# Shaping a minibinder for an allene oxide cyclase barrel-like protein

The target is an allene oxide cyclase barrel-like domain-containing protein from an unclassified Micromonospora.

Target sequence: MPETELTDIRAELAKEQEKESDANPISTRALATAAAVAAGRIEPHEVAGADVLAECIVLDGLTEVVEKMVIHAGPDGPGPGTIAEYTDALLDAEGQRVGTITGRAVVLDMLPHMWQLHRNVTEFPDGSLEAVGVVDATSIVQGLTATIPVTGLSGRYAGRTGFRTLVLTEGDDESPRYDVTIVLC

Starting binder: SSKLTVVVYLGDLEVVVEIDDSLPGGFEFIVEILEALSSDEDVTEEDIKEIVKEAYERARERLRR

Predicted complex (target, then binder):
């Protein structure tokens, strides 16, 4: 991205954050966090605040695995507009399923990085949440953290907002895994 | 020991591949499959099945089985 375009993005994000901060401060902060991190110009530690987390639900130690994927490559093959629909399981540290993710990714760009717009719903036994955001899939497979804003839809999570993170790590047995943390405030 | 089902729609083709194991996260899988489909010419049903299985194997080799 040219430096001028990134500066314009940051100015736009600051304007939206100021405009919405009085209406729903947690939701506005979560949205600004996700957009800034997705743009790759703000370090995650620069946006997290300890007082934001004081009343938050934190779901940690989760692993995400794919169970079904439907790829719509289109008549001319993959490109912008390609859709992947997925059903993933969220597993706890013992490998037990604690949630189900159903969603879709839309390819926005493929080179030099594959950018994807995601929208998904996670269903837990005690409620549900929605994640909507743009990720750099090329960076994710290289080990960088993906952060997507989330909104609580029902049950325990209703009325809350926050984010989820996904990062490729190695477990104690050196098996690779995708670790998930979800924070809702 | 989950199962992974992958369905690929490309042009008039509908290809279903079932894999007897799961794959952590879908991002590597999506990236590998789409890159292979983009670089191949005149892709057949059998080519798509091979692409999906090879993408699974490459993702699995990067990730411990």
């Amino acid at each position: 991205m040219p430096e001028t375009e990134l500066t314009d993005i940051r100015a736009e994000l600051a304007k939206e954050q100021e405009k919405e901060s009085d209406a729903n401060p947690i939701s506005t902060r979560a949205l600004a966090t996700a957009a800034a991190v997705a743009a790759g110009r703000i370090e995650p530690h620069e946006v997290a605040g300890a007082d934001v987390l004081a009343e938050c639900i934190v779901l940690d130690g989760l692993t995400e695995v794919v169970e079904k994927m439907v790829i719509h490559a289109g008549p001319d093959g993959p490109g912008p507009g390609t859709i992947a629909e997925y059903t993933d399981a969220l597993l706890d540290a013992e490998g037990q399923r604690v949630g189900t993710i159903t969603g879709r990714a839309v390819v926005l760009d493929m080179l030099p990085h594959m950018w994807q717009l995601h929208r998904n719903v996670t269903e837990f036994p005690d409620g549900s949440l929605e994640a909507v955001g743009v990720v750099d899939a090329t960076s994710i497979v290289q080990g960088l953290t993906a952060t997507i804003p989330v909104t609580g839809l029902s049950g325990r999570y209703a009325g809350r907002t926050g984010f989820r993170t996904l990062v490729l790590t190695e477990g104690d047995d050196e098996s690779p895994r995708y670790d998930v943390t979800i924070v809702l405030c | 020991s989950s199962k992974l089902t992958v369905v690929v729609y490309l042009g008039d083709l509908e290809v279903v591949v079932e894999i007897d194991d799961s794959l952590p996260g879908g991002f590597e899988f999506i990236v590998e499959i789409l890159e292979a489909l983009s670089s191949d010419e005149d892709v057949t049903e059998e080519d798509i099945k091979e692409i999906v299985k090879e993408a699974y194997e490459r993702a699995r080799e990067r990730l411990r089985r």

All structures and effects on binding here are computed predictions, not measurements.

## The first helix and nearby loops

The first mutant, K3W/F27Y, sends predicted binding downward from the starting design, which remains the running best. The binder's Phe27 nestles against target His118, Val135, Ala137, Ile140 and Leu166. Tyr27 reaches target Tyr178 but loses Val135, Ala137 and Ile140, suggesting that a hydroxyl suits this largely nonpolar pocket poorly. Binder residue 3 only grazes target Glu67 either way.

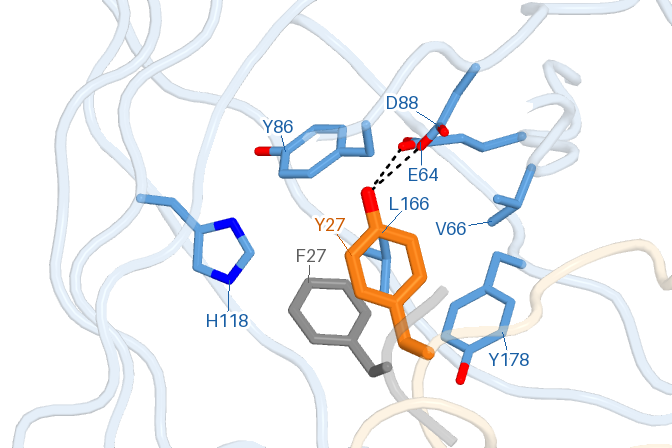
F27Y, with the old side chain gray, the new one orange, and target residues including His118, Leu166 and Tyr178 blue. Dashes in these pictures mark polar contacts in a single prediction; the text counts only contacts that most of the models share.

Against the running best, L4Y/L10A/P24K is predicted to be far weaker. The binder's Leu4 rests on target Val66 and Glu67, Leu10 on target Ala73, and Pro24 lies near target Pro176. The mutant cannot be placed reliably, so its contacts cannot tell us which change matters.

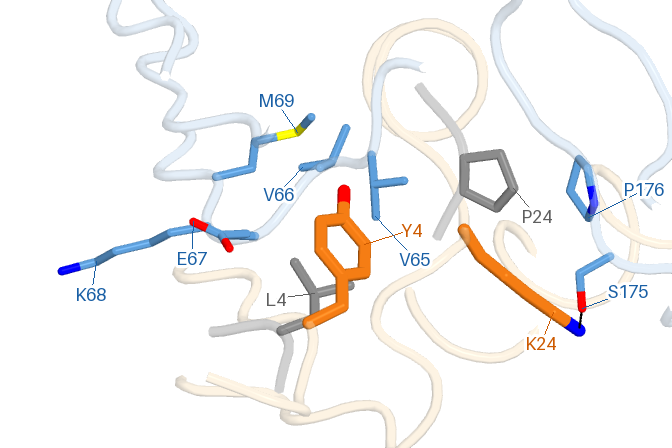
P24K and L4Y beside target Val66, Glu67 and Pro176.

The modelled effect of F29M/L34I/R64H is about neutral, and it is not kept. Binder Met29 holds target Met69 as phenylalanine did, Ile34 adds target Met110, and His64 settles against target Pro176. The backbone hydrogen bond from binder Gly25 to target Glu64 disappears, perhaps offsetting those gains.

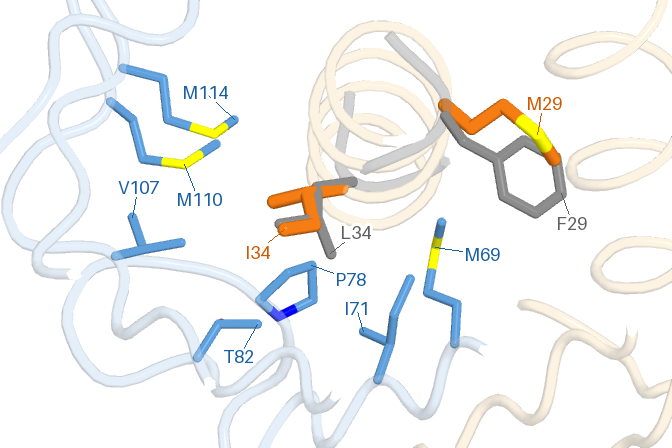
L34I and F29M with target Met69, Pro78, Met110 and Met114.

When D20P/S22P/F29L is introduced, predicted binding improves, making this the running best. The contacts explain little. Binder Pro20 has no steady partner, Pro22 skims target Val66, and Leu29 touches target Met69 less than Phe29 did, though binder Leu63 gains target Leu168. Proline restricts the backbone, so a stiffer loop may contribute.

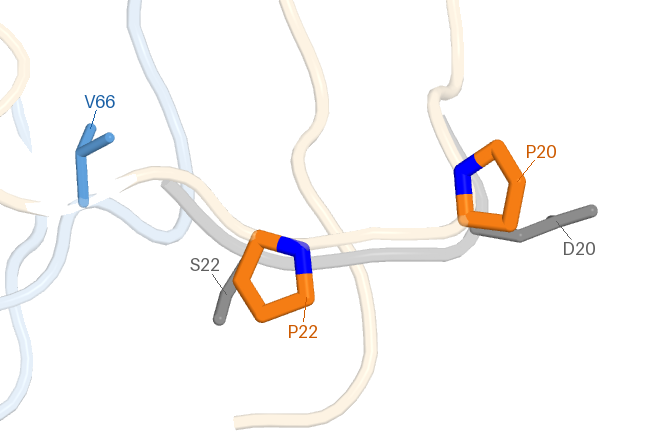
S22P and D20P near target Val66.

With F27N/L34M, this binder is expected to bind far less strongly. Its small, polar Asn27 keeps only target Ile140, giving up His118, Ala137 and Leu166. Binder Met34 adds target Gly79 and Met110, but that probably cannot make up for an underfilled pocket.

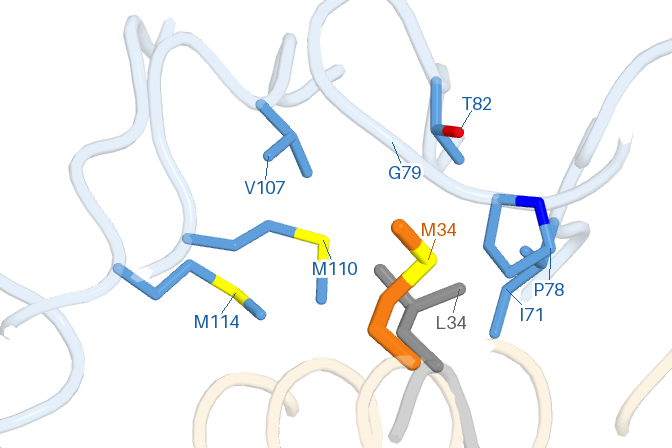
L34M among target Pro78, Gly79, Thr82, Met110 and Met114.

Following V8A/G25N/F27W, the target is predicted to be bound far worse than by the running best, and no dependable arrangement emerges. Tryptophan may be too large for the pocket around binder residue 27. The other changes could also matter, since binder Gly25 bonds to target Glu64 and binder Val8 brushes target Ile71.

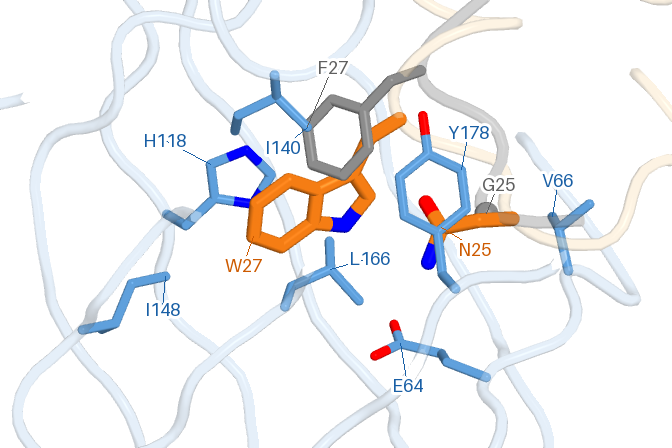
F27W and G25N with target Glu64, His118, Ile140 and Tyr178.

S2D/I19L/L23D moves predicted binding upward and becomes the running best. Binder Asp2 and Leu19 make no lasting contact, and Asp23 keeps leucine's backbone hydrogen bond to target Val66. The benefit may be indirect: binder Ser1 and Pro22 now engage target Glu67, and binder Phe27 regains target Val135, although the bond to target Glu64 is lost.

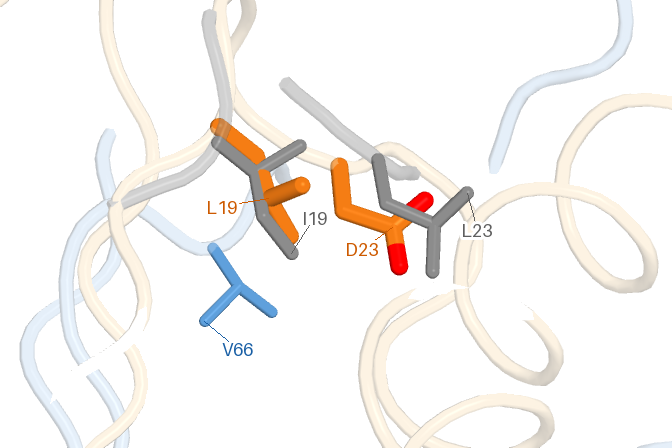
L23D and I19L with target Val66.

Compared with the running best, P24A/E35Q/L37S is computed to be far weaker, with no trustworthy placement on the target. Binder Leu37 had covered target Pro78, while Pro24 and Glu35 made only glancing contacts. A looser loop at 24 or lost nonpolar surface at 37 could each be responsible.

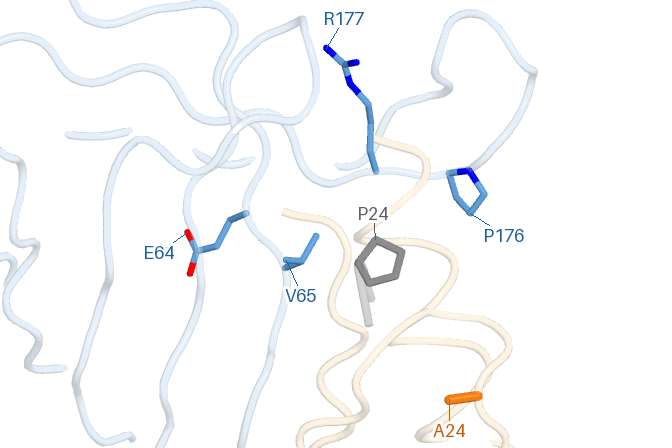
P24A laid onto the earlier design's pose, near target Glu64, Val65, Pro176 and Arg177.

## The paired strand and the helix beside it

The predicted effect of Y9E/I33V is an improvement, and both changes carry forward. Binder Glu9 retains the backbone hydrogen bonds to target Ile71 and Ala73, and trades tyrosine's packing against target Val70 for a hydrogen bond to His72. A carboxylate is a plausible partner for histidine, but the smaller binder Val33, still against target Ile71, may share the credit. Binder Gly25 also recovers its bond to target Glu64.

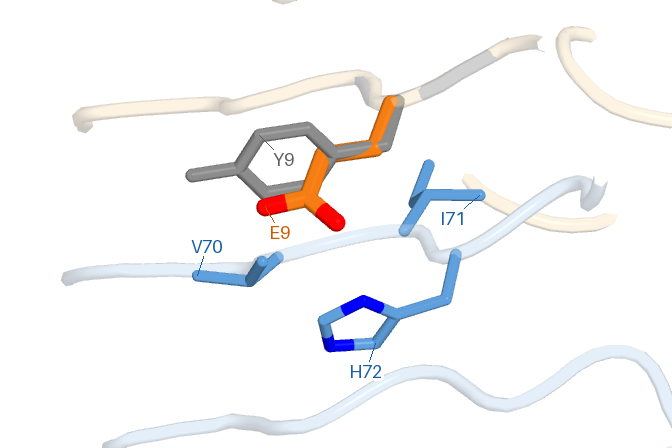
Y9E alongside target Val70, Ile71 and His72.

When L34I/R64M enters the running best, modelled binding is greatly weakened. Binder Ile34 again adds target Met110, while Met64 loses arginine's faint contacts around target Thr169. Binder Ile30 shifts from target Ile71 to Ala84, and the bond to target Glu64 goes. L34I appeared earlier in a neutral mutant, so its companions or the changed background may make the difference.

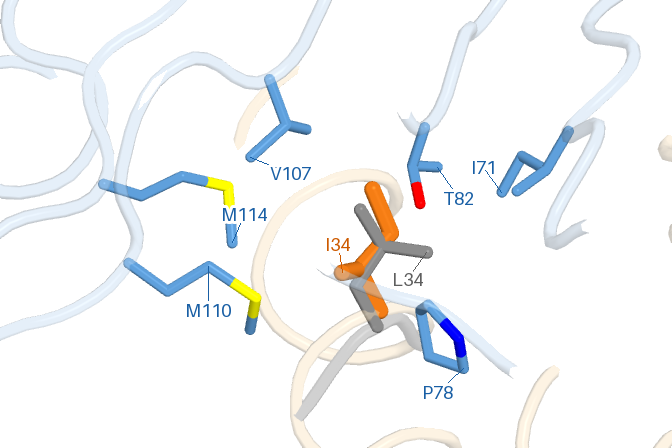
L34I facing target Ile71, Pro78, Thr82, Met110 and Met114.

Given L34F/R62A, the binder is expected to hold the target much less strongly. Its Phe34 adds target Ile71, Val107 and Met110, but binder Ile30 and Val33 both lose Ile71, which suggests crowding. Binder Ala62 also gives up arginine's salt bridge to target Glu174 and its contact with Glu170.

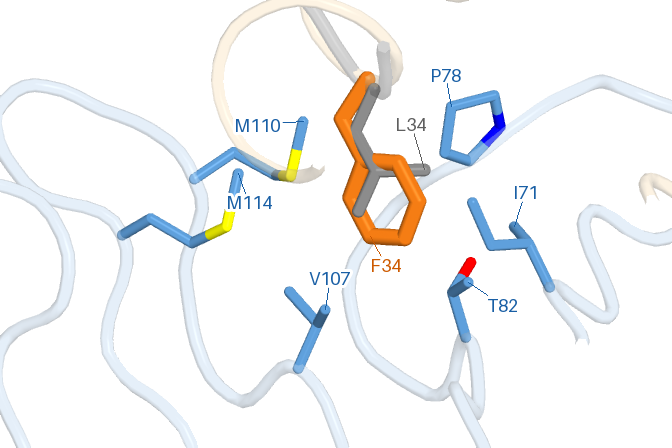
L34F among target Ile71, Pro78, Val107 and Met110.

After K3A/V8Y, predicted binding is far worse than for the running best. Binder residue 3 remains marginal, while Tyr8 lies across target Ile71 and Ala73, where valine only brushed Ile71. The ring may disturb the fit nearby: binder Gly11 and Gly25 lose their backbone bonds to target Gly74 and Glu64, and binder Val33 leaves target Ile71.

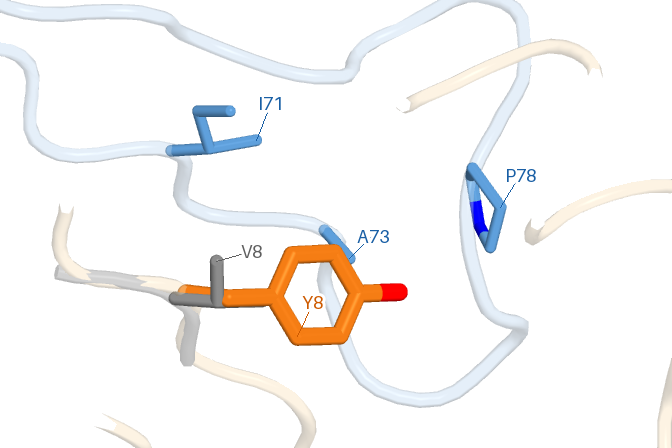
V8Y next to target Ile71, Ala73 and Pro78.

## The pocket and its surroundings

G25R/L29F moves predicted binding in neither direction, so the running best stands. Binder Arg25 exchanges the backbone bond to target Glu64 for packing against Leu168, Pro176 and Tyr178, possibly an even trade. Binder residue 29 meets target Met69 with either side chain.

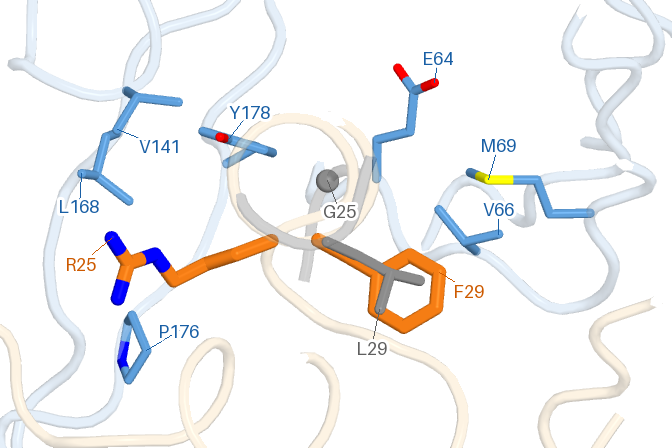
G25R and L29F with target Glu64, Met69, Leu168 and Tyr178.

Set against the running best, E28R/E35W/S38A is predicted to be weaker. All three binder residues gain contacts: Arg28 with target Leu168, Trp35 with target Met114, Thr138 and the Met110 backbone, and Ala38 with target Pro78. However, binder Leu29 and Ile30 lose target Met69 and Ile71 respectively, so the helix may sit less well against the target strand.

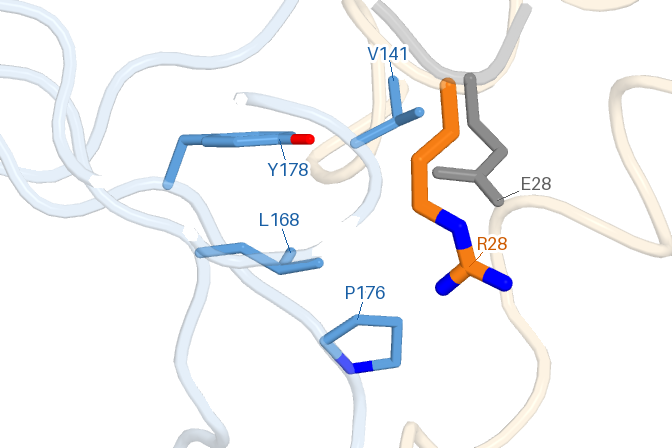
E28R near target Val141, Leu168, Pro176 and Tyr178.

The computed effect of V6Y/I30F is a reduction in binding. Binder Tyr6 presses on target Met69 and Ile71, which valine only skimmed, and Phe30 extends to target Ala84, Val107 and Met114. The added bulk seems to displace neighbours, as binder Leu29, Val33 and Leu34 lose target Met69, Ile71 and Thr82 respectively.

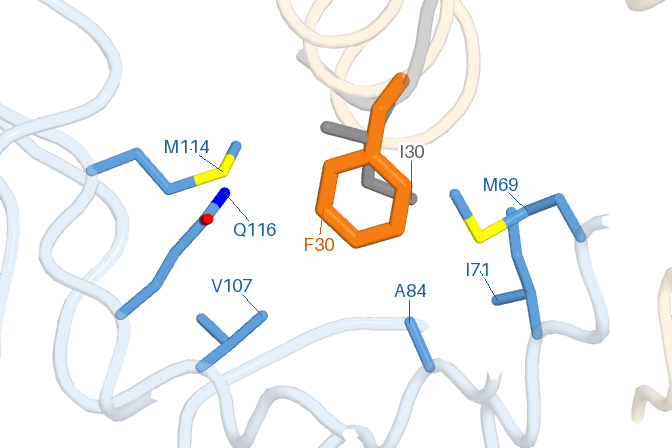
I30F among target Met69, Ile71, Ala84, Val107 and Met114.

Introducing T5R/F27V/R60L sharply weakens predicted binding. Binder Arg5 preserves the strand's hydrogen bonds, and Leu60 loses only a light touch on target Pro176. Binder Val27 keeps target Ala137 and Ile140 but loses His118, Leu166 and Tyr178, probably because it is too short. The whole binder shifts, breaking its backbone bonds to target Glu64 and Val66.

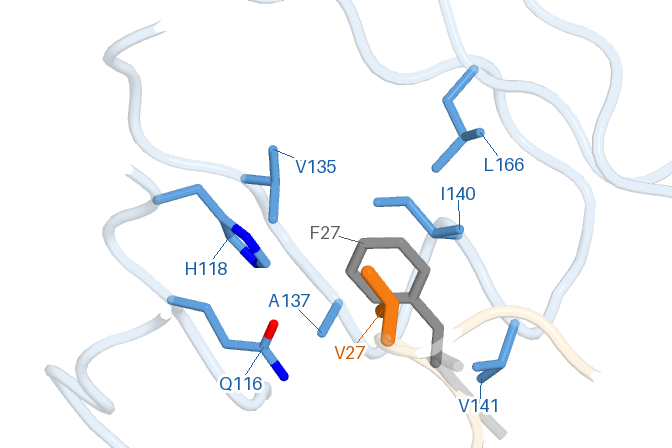
F27V with target His118, Ala137, Ile140 and Leu166.

If the binder takes on V6E/F27H/R60I, it is expected to bind far less strongly. No reliable pose is found, so explanations are tentative. Binder His27 offers a smaller, more polar ring than phenylalanine, and Glu6 would put a charge near the nonpolar target residues Met69 and Ile71.

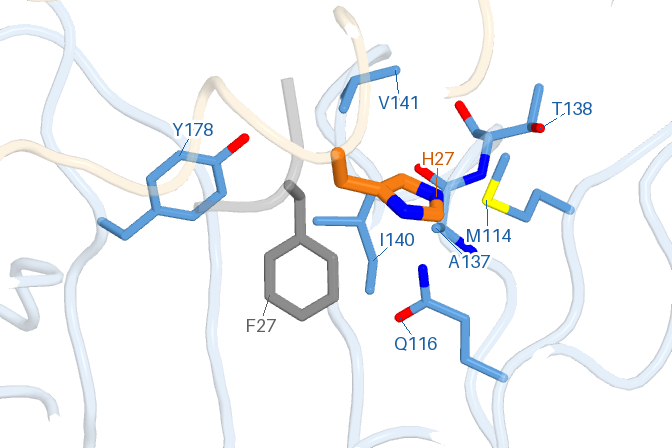
F27H laid onto the earlier design's pose, near target Ala137, Ile140 and Tyr178.

Following K3E/L10F/P22L, the target is predicted to be bound far worse than by the running best. Binder Phe10 adds target Gly77 and Leu22 adds target Glu67, while binder Gly25 and Ile30 lose target Glu64 and Ile71. These shifts hardly explain so large a drop. Repulsion between binder Glu3 and target Glu67, or a floppier loop, may contribute.

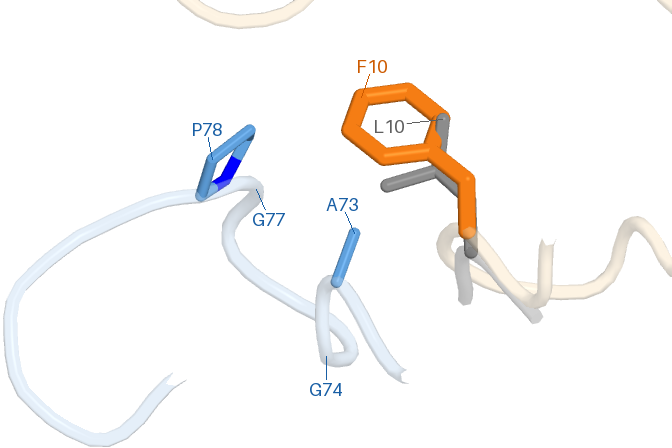
L10F beside target Ala73, Gly74, Gly77 and Pro78.

## The whole interface

The best design combines D20P/S22P/F29L, S2D/I19L/L23D and Y9E/I33V. It is predicted to bind far better than the starting design, with a confidently modelled interface.

Final binder: SDKLTVVVELGDLEVVVELPDPDPGGFELIVEVLEALSSDEDVTEEDIKEIVKEAYERARERLRR

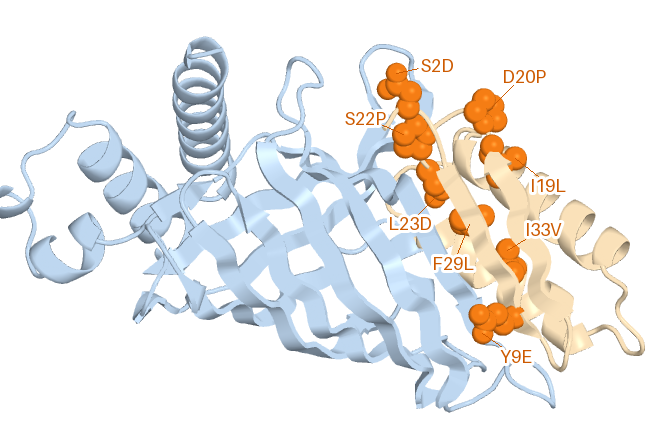
The final complex, with the target pale blue, the binder pale orange and side chains that differ from the start as orange spheres.

The predictions favor a binder strand that pairs through the backbone of residues 5, 7 and 9 with target Glu67 to Ala73, with glutamate at 9 able to bond to target His72. They also favor a loop with prolines at binder positions 20, 22 and 24 and aspartate at 23. No change is tested alone, so each preference is an inference.

On the helix, the most consistent preference is for binder Phe27 in the pocket lined by target His118, Ala137, Ile140 and Leu166. Every mutant carrying tyrosine, asparagine, tryptophan, valine or histidine there fares worse. Medium-sized aliphatic side chains at binder positions 30, 33, 34 and 37 suit the surface formed by target Met69, Ile71, Pro78 and Met114, while binder position 29 accepts several nonpolar options. Binder Arg62 supplies a positive partner for target Glu174.

The predictions argue against replacing the binder's Phe27, removing its loop prolines, or adding aromatic bulk at its positions 6, 8, 10, 30 and 34, where new contacts come with the loss of existing ones.